A phenylalanine sat in a loop of the target, a DNA binding protein, offering an aromatic ring at a site otherwise rich in charge. Two valines and an isoleucine added to its nonpolar surroundings, while the site's helices carried several arginines and a glutamate.

The target sequence was: MATDKTQGLPHVAAATAAEIAAAAIAPFVQKRLASLTRSRDACEAELKIVSDVPGFEARVKYLTKRVQDLNSQIFPLVNK

The starting design, a minibinder of 92 residues, was: SELISAFEGPVTKIKDGKEIEYYVKIELLKEGNKPVVEVDAENEYGEIDEISEKLIKKAKKIGEEILKLPNPKFTKENVKEIFKIGDKYLSN

This is the structural model for those sequences.
């Protein structure tokens, strides 16, 4: 890995296979992260609205669980 | 684009004898002065399949109907109506 060389200007080490693979999928990962984040934020916003509306207790439970599930998917993408 | 409102909920469908959950999502956006409805219905595995595409068509109609409300934002005053619109297209 560390022994790769490049020629020319500016001198830049050759990307590893892992770095090349990461670059190839980065737009897909960013699109998924944005989608998950929008869903999580929307669920949190709705939760604030319906938390004190009578008759929506099942919806509150759903949203609470959904936020937890979305965060569990978001966290690994943000932290790598 | 500016987000006006977003709504989502689960729909369970039978595929190949197995219950699969779909996350129906509806985003109402403003692109310039024009409202736009964007929708999605990934299953629980993050995939878009044939059932997803049927749900996406229904979700588009839900979003378009919500845009006709005097206030298309999710509020305490209109939450029941929005939910009723969703049930109209997603109930079987």
């Amino acid at each position: 890995m560390a022994t790769d060389k490049t020629q020319g200007l500016p001198h830049v080490a050759a990307a590893t296979a892992a770095e090349i693979a990461a670059a190839a999928i980065a737009p897909f990962v960013q699109k998924r992260l944005a989608s998950l984040t929008r869903s999580r934020d929307a669920c949190e916003a709705e939760l604030k609205i319906v938390s004190d509306v009578p008759g929506f207790e099942a919806r509150v439970k759903y949203l609470t669980k959904r936020v937890q599930d979305l965060n569990s998917q978001i966290f690994p993408l943000v932290n790598k | 684009s500016e987000l006006i409102s977003a709504f989502e909920g689960p729909v369970t469908k039978i595929k190949d004898g197995k219950e699969i959950e779909y996350y129906v999502k509806i985003e109402l956006l403003k692109e310039g002065n024009k409202p736009v409805v964007e929708v999605d219905a990934e299953n629980e595995y993050g995939e878009i399949d044939e059932i997803s595409e049927k749900l996406i068509k229904k979700a588009k109609k839900i979003g378009e109907e919500i845009l006709k409300l005097p206030n298309p934002k999710f509020t305490k005053e209109n939450v029941k109506e929005i939910f009723k619109i969703g049930d109209k297209y997603l109930s079987n």

All structures and binding effects described here were predicted by computation, and none should be taken as an experimental result.

In the starting model, binder residues V79, K80 and F83, all on the second helix, gathered around that phenylalanine, F56. From the binder's strands, E8 and E27 formed salt bridges with target R66 and R38, respectively. Each variant was made from the best design so far, called the template.

The first variant combined F to L at position 74 with F to H at position 83, and it was predicted to bind far more tightly. In a binder loop, L74 kept the old contact with target E46 and also reached I49. On the helix, H83 lay against target F56 and R59 as the phenylalanine had, but its polar ring added a hydrogen bond to E46. Binder K76 and V79 also gained contacts with target I49 and V50, respectively. This variant alone could not divide the credit, and both substitutions entered the template.

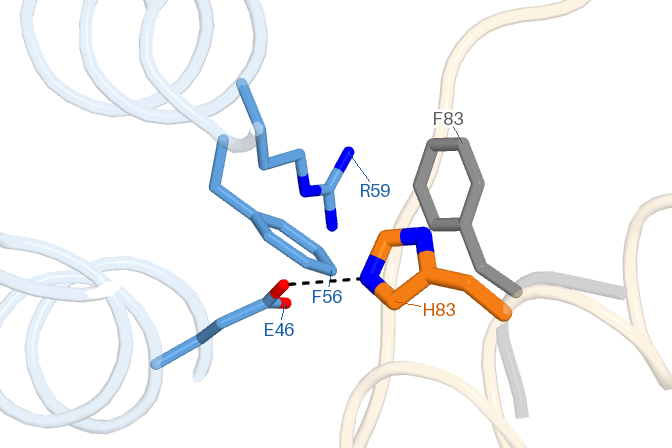
F to H at position 83, with the old side chain in gray, the new one in orange, and target E46, F56 and R59 in blue. These views use one predicted model apiece and draw its polar contacts as dashes; some don't hold up in repeat predictions, and the text doesn't count them.

Changing K to L at position 25, on the second strand, improved predicted binding. The lysine had made hydrogen bonds to target S35 and S39, whereas the leucine rested against R38, whose hydrocarbon stem can suit a nonpolar partner. Elsewhere, binder A6 met target A42, and binder E42 gained a hydrogen bond to target S35. L25 was carried forward.

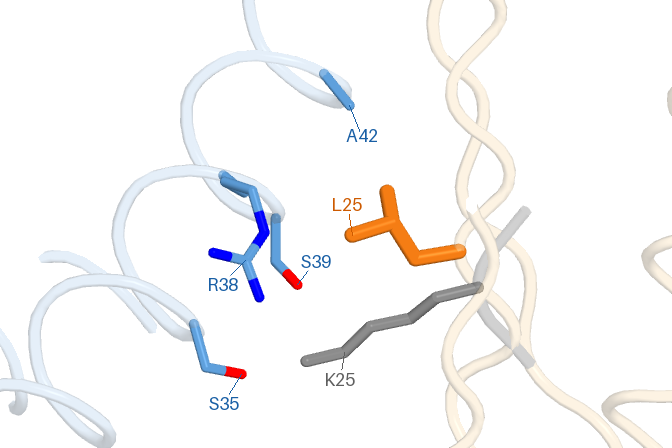
K to L at position 25, beside target S35, R38, S39 and A42.

With Y to F at position 23, predicted binding was essentially unchanged. Either ring on this second-strand position leaned on target R66, suggesting that the hydroxyl added little. The template kept its tyrosine.

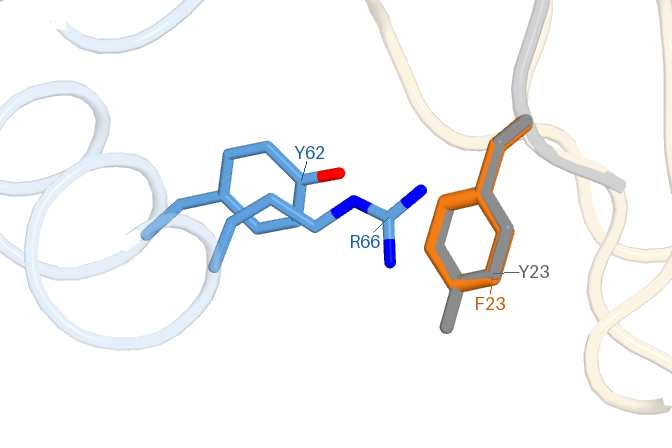
Y to F at position 23, with target Y62 and R66.

L to W at position 25 was predicted to impair binding severely. The tryptophan only grazed target R38 and S39. Although binder E8 gained contact with target R66, the A6 and E42 contacts that had arrived with leucine disappeared. The large double ring probably fitted poorly against this helix, and L25 stayed.

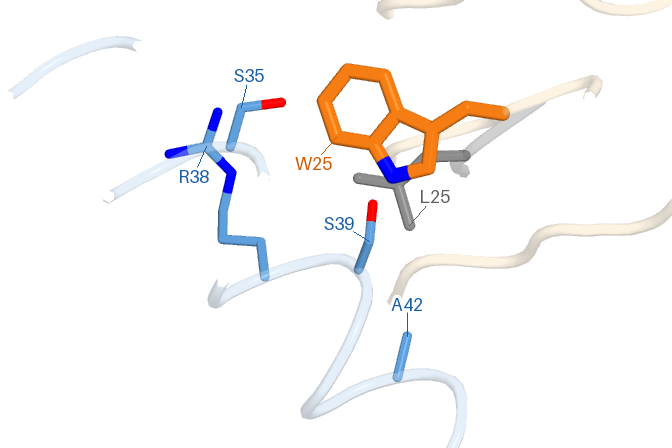
L to W at position 25, near target S35, R38, S39 and A42.

L to Y at position 25 left predicted binding about where it was. The tyrosine lay against target R38 and S39, and binder D40 gained a salt bridge to R38. Those gains may have offset the loss of the same binder A6 and E42 contacts. An aromatic ring could therefore be tolerated here, though leucine remained in the template.

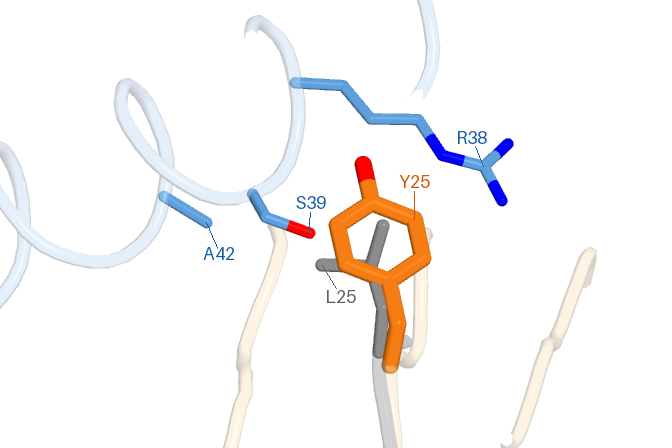
L to Y at position 25, with target R38, S39 and A42.

A variant pairing A to I at position 6 with H to W at position 83 was predicted to bind far more weakly. On the first strand, I6 touched target R38 as well as A42. W83 retained the histidine's partners, including the hydrogen bond, and made further contact with target E46. The contacts did not explain the drop. Excess bulk at either position was a possible cause, and neither substitution was kept.

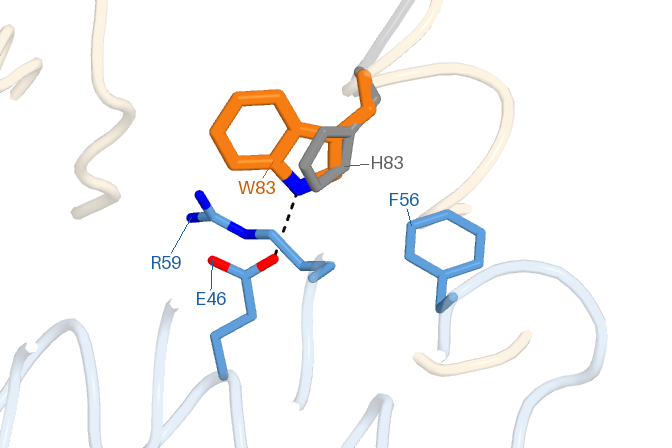
H to W at position 83, among target E46, F56 and R59.

A to P at position 6 reduced predicted binding. Proline still met target A42, and binder E8 gained a hydrogen bond to target Y62. However, proline lacks a backbone NH and restricts the chain's shape, so it may have strained the strand. Alanine stayed.

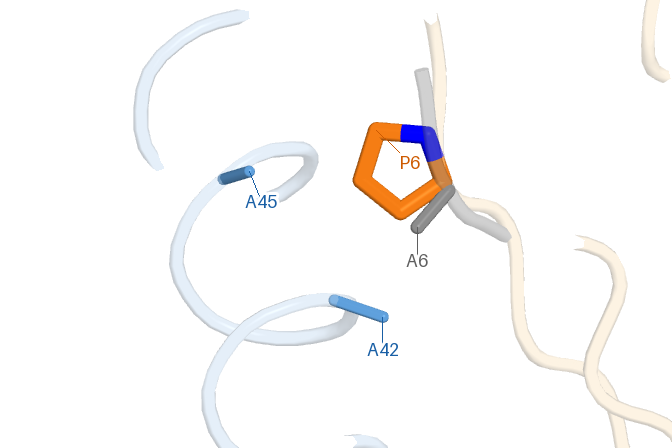
A to P at position 6, beside target A42 and A45.

The variant with V to Y at position 79 was predicted to bind more weakly. Valine had nestled against target V50 and F56. Tyrosine kept both, reached V53 and hydrogen-bonded to E46, but binder K76 lost its salt bridge to target D52 and its contacts with I49 and V53. The larger ring seemed to gain its contacts at a neighbor's expense, and it was not retained.

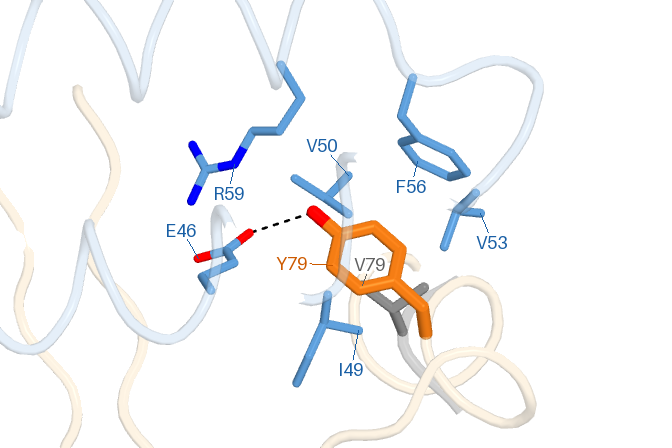
V to Y at position 79, with target E46, I49, V50, V53, F56 and R59.

E to R at position 8, on the first strand, sharply reduced predicted binding. The contact with target C43 and the backbone hydrogen bond to R59 survived. The hydrogen bond to S39 did not, and the salt bridge to R66 gave way to two positive charges close together. Binder E42 switched from target R32 and S35 to R66, while binder A6 lost its contact and Y23 gained one with target Y62. Charge reversal was the likely cause, and E8 stayed.

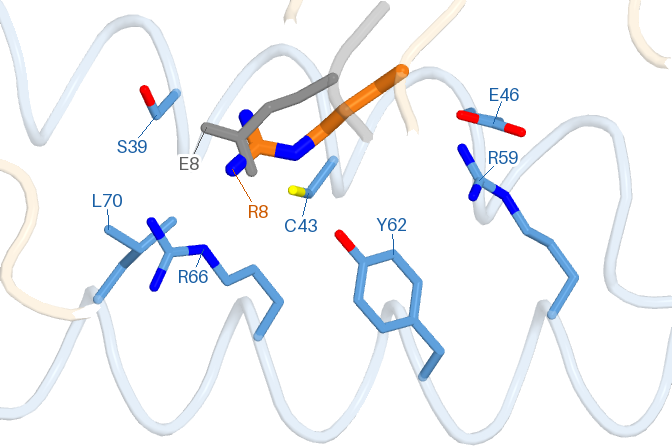
E to R at position 8, with target residues including S39, C43, R59 and R66.

Substituting F to L at position 7 made no appreciable difference to predicted binding. Both side chains merely brushed target A42, with leucine also skimming E46, so this strand position appeared peripheral. The template kept F7.

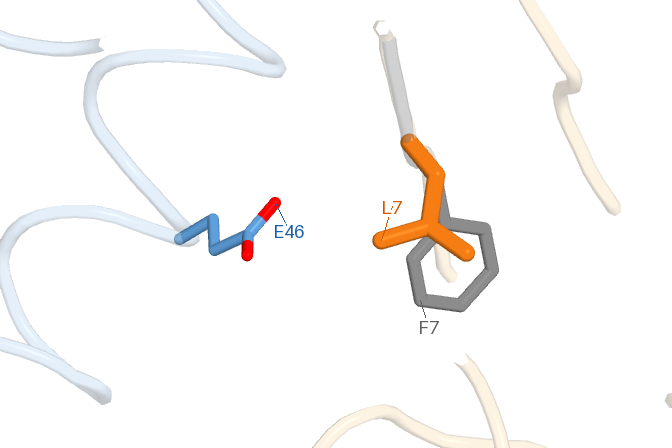
F to L at position 7, near target E46.

After L to I at position 74, predicted binding held steady. The two isomers both contacted target E46 and I49, suggesting that the loop was indifferent to where the side chain branched. Leucine remained.

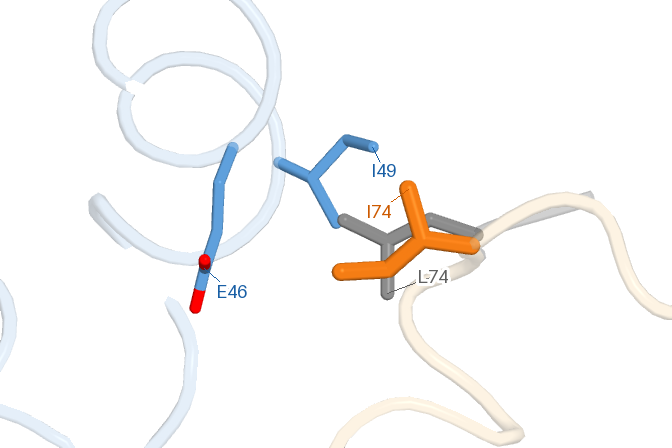
L to I at position 74, beside target E46 and I49.

A to S at position 6 was predicted to impair binding. Serine made only faint contact with target A42, perhaps because a hydroxyl is a poor match for a methyl group. New contacts from binder E8 to target Y62 and from binder L25 to target S39 did not compensate, and the variant was set aside.

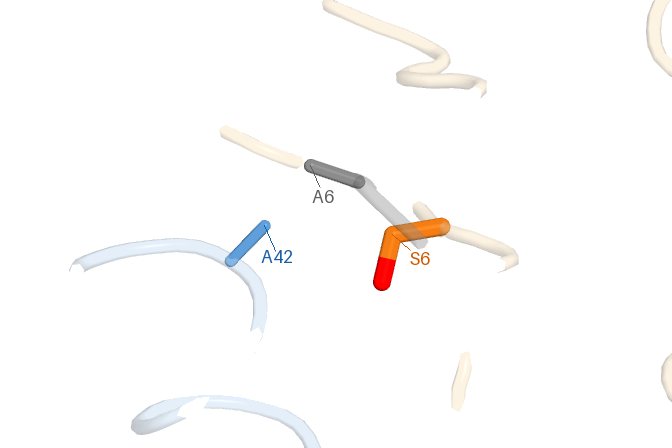
A to S at position 6, with target A42.

With G to F at position 9, the binder was predicted to bind more tightly. The glycine, on the first strand, had been at the edge of contact with target R59 and Y62. The phenylalanine only brushed R59, and binder K76 lost its contact with target I49, so the contacts offered no explanation. One possibility was that replacing a flexible glycine steadied the strand. F9 joined the template.

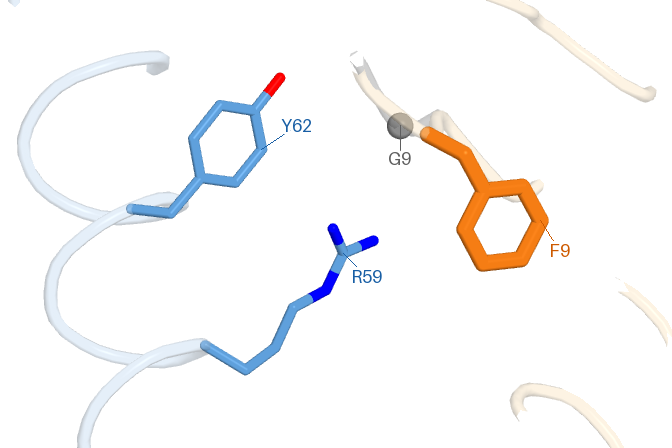
G to F at position 9, near target R59 and Y62.

On this new template, Y to F at position 23 again left predicted binding unchanged. The ring met target R66 with or without its hydroxyl, and Y23 stayed.

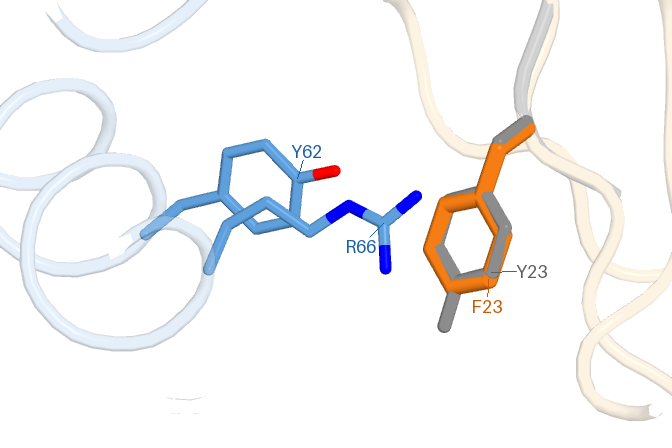
Y to F at position 23, beside target Y62 and R66.

Changing A to L at position 6 reduced predicted binding. Leucine reached target R38 in addition to A42, and binder K76 regained target I49, so lost contacts were not the explanation. The space may simply have suited a methyl group better, and A6 was retained.

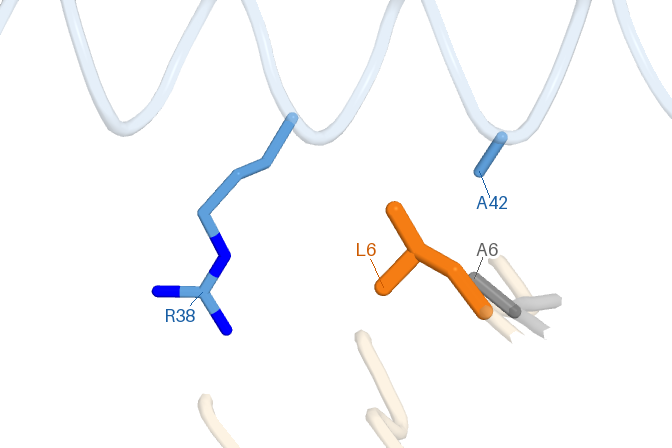
A to L at position 6, with target R38 and A42.

Together, Y to F at position 23 and V to K at position 79 were predicted to impair binding. F23 still lay against target R66, and K79 kept the valine's contacts with target V50 and F56. Since F23 alone had been neutral, lysine was the likelier cause, plausibly because it brought a charge onto a nonpolar patch. Neither was carried forward.

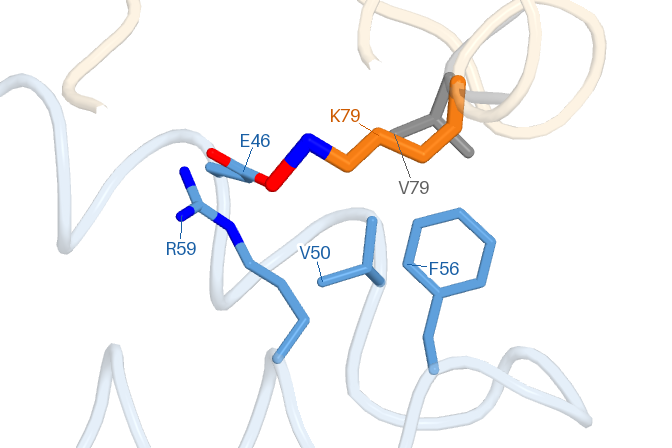
V to K at position 79, among target E46, V50, F56 and R59.

H to Y at position 83 gave a variant predicted to bind more weakly. Tyrosine preserved the histidine's interactions, made more contact with target E46 and added a hydrogen bond to R59. These contacts did not account for the result, though the longer side chain may have been harder to accommodate. H83 stayed.

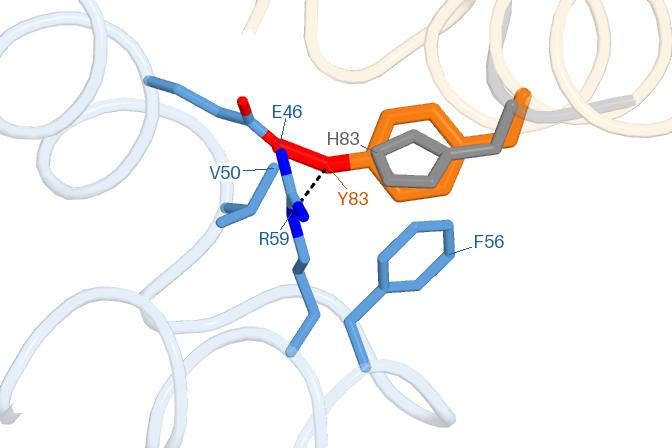
H to Y at position 83, with target E46, V50, F56 and R59.

E to Q at position 27, on the second strand, had little effect on predicted binding. Glutamine lost the salt bridge to target R38 but still rested against it, so this charge pair appeared dispensable. The template kept E27.

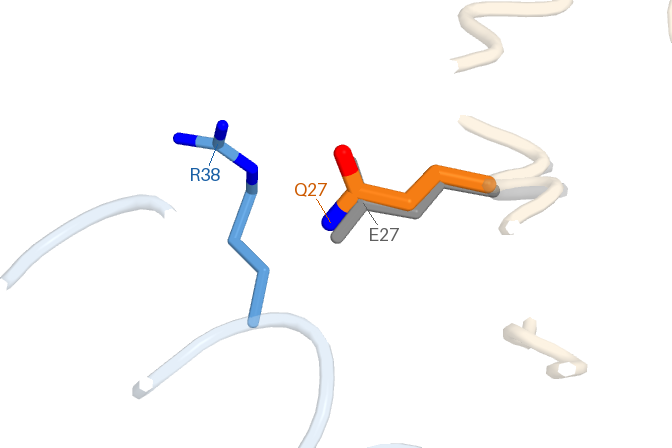
E to Q at position 27, beside target R38.

Reverting H to F at position 83 was predicted to impair binding. Phenylalanine touched target E46, F56 and R59 but could not form the hydrogen bond to E46. This isolated one half of the first variant and suggested that histidine's compact, polar ring contributed in its own right. It was retained.

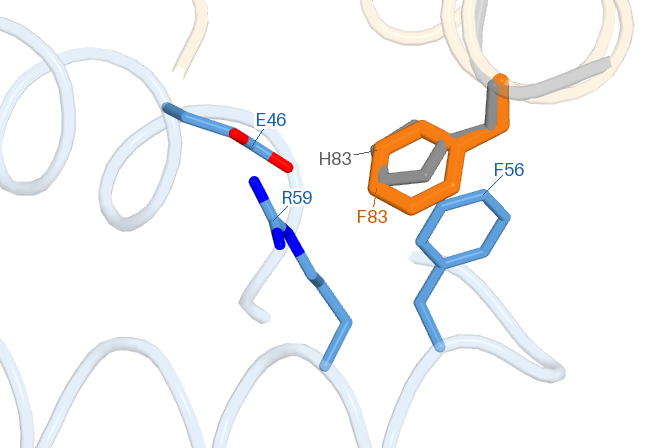
H to F at position 83, with target E46, F56 and R59.

The best design overall carried G to F at position 9, K to L at position 25, F to L at position 74 and F to H at position 83. It was predicted to bind far more tightly than the start, and its interface was modelled with confidence.

Its sequence was: SELISAFEFPVTKIKDGKEIEYYVLIELLKEGNKPVVEVDAENEYGEIDEISEKLIKKAKKIGEEILKLPNPKLTKENVKEIHKIGDKYLSN

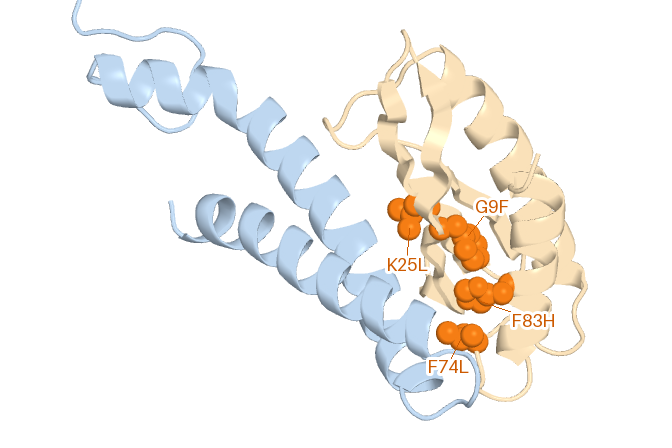
The final complex, with the target in pale blue, the binder in pale orange and the side chains that differ from the start as orange spheres.

Around target F56 and E46, the predictions favored compact binder side chains: valine at 79, histidine at 83 with its hydrogen bond, and leucine or isoleucine at 74, with K76 free to pair with target D52. Along the target's arginines, they favored a negative charge at binder position 8, a tyrosine or phenylalanine ring at 23, and leucine or tyrosine at 25, while the charge at 27 was optional. Alanine did best at 6, and phenylalanine outperformed glycine at 9 despite scant contact.

The predictions disfavored arginine at 8, lysine or tryptophan at 25, lysine or tyrosine at 79, larger rings at 83, and proline, serine or extra bulk at 6. Several larger side chains touched more of the target and still reduced predicted binding, which suggested that a good match in size and polarity mattered more than added contact.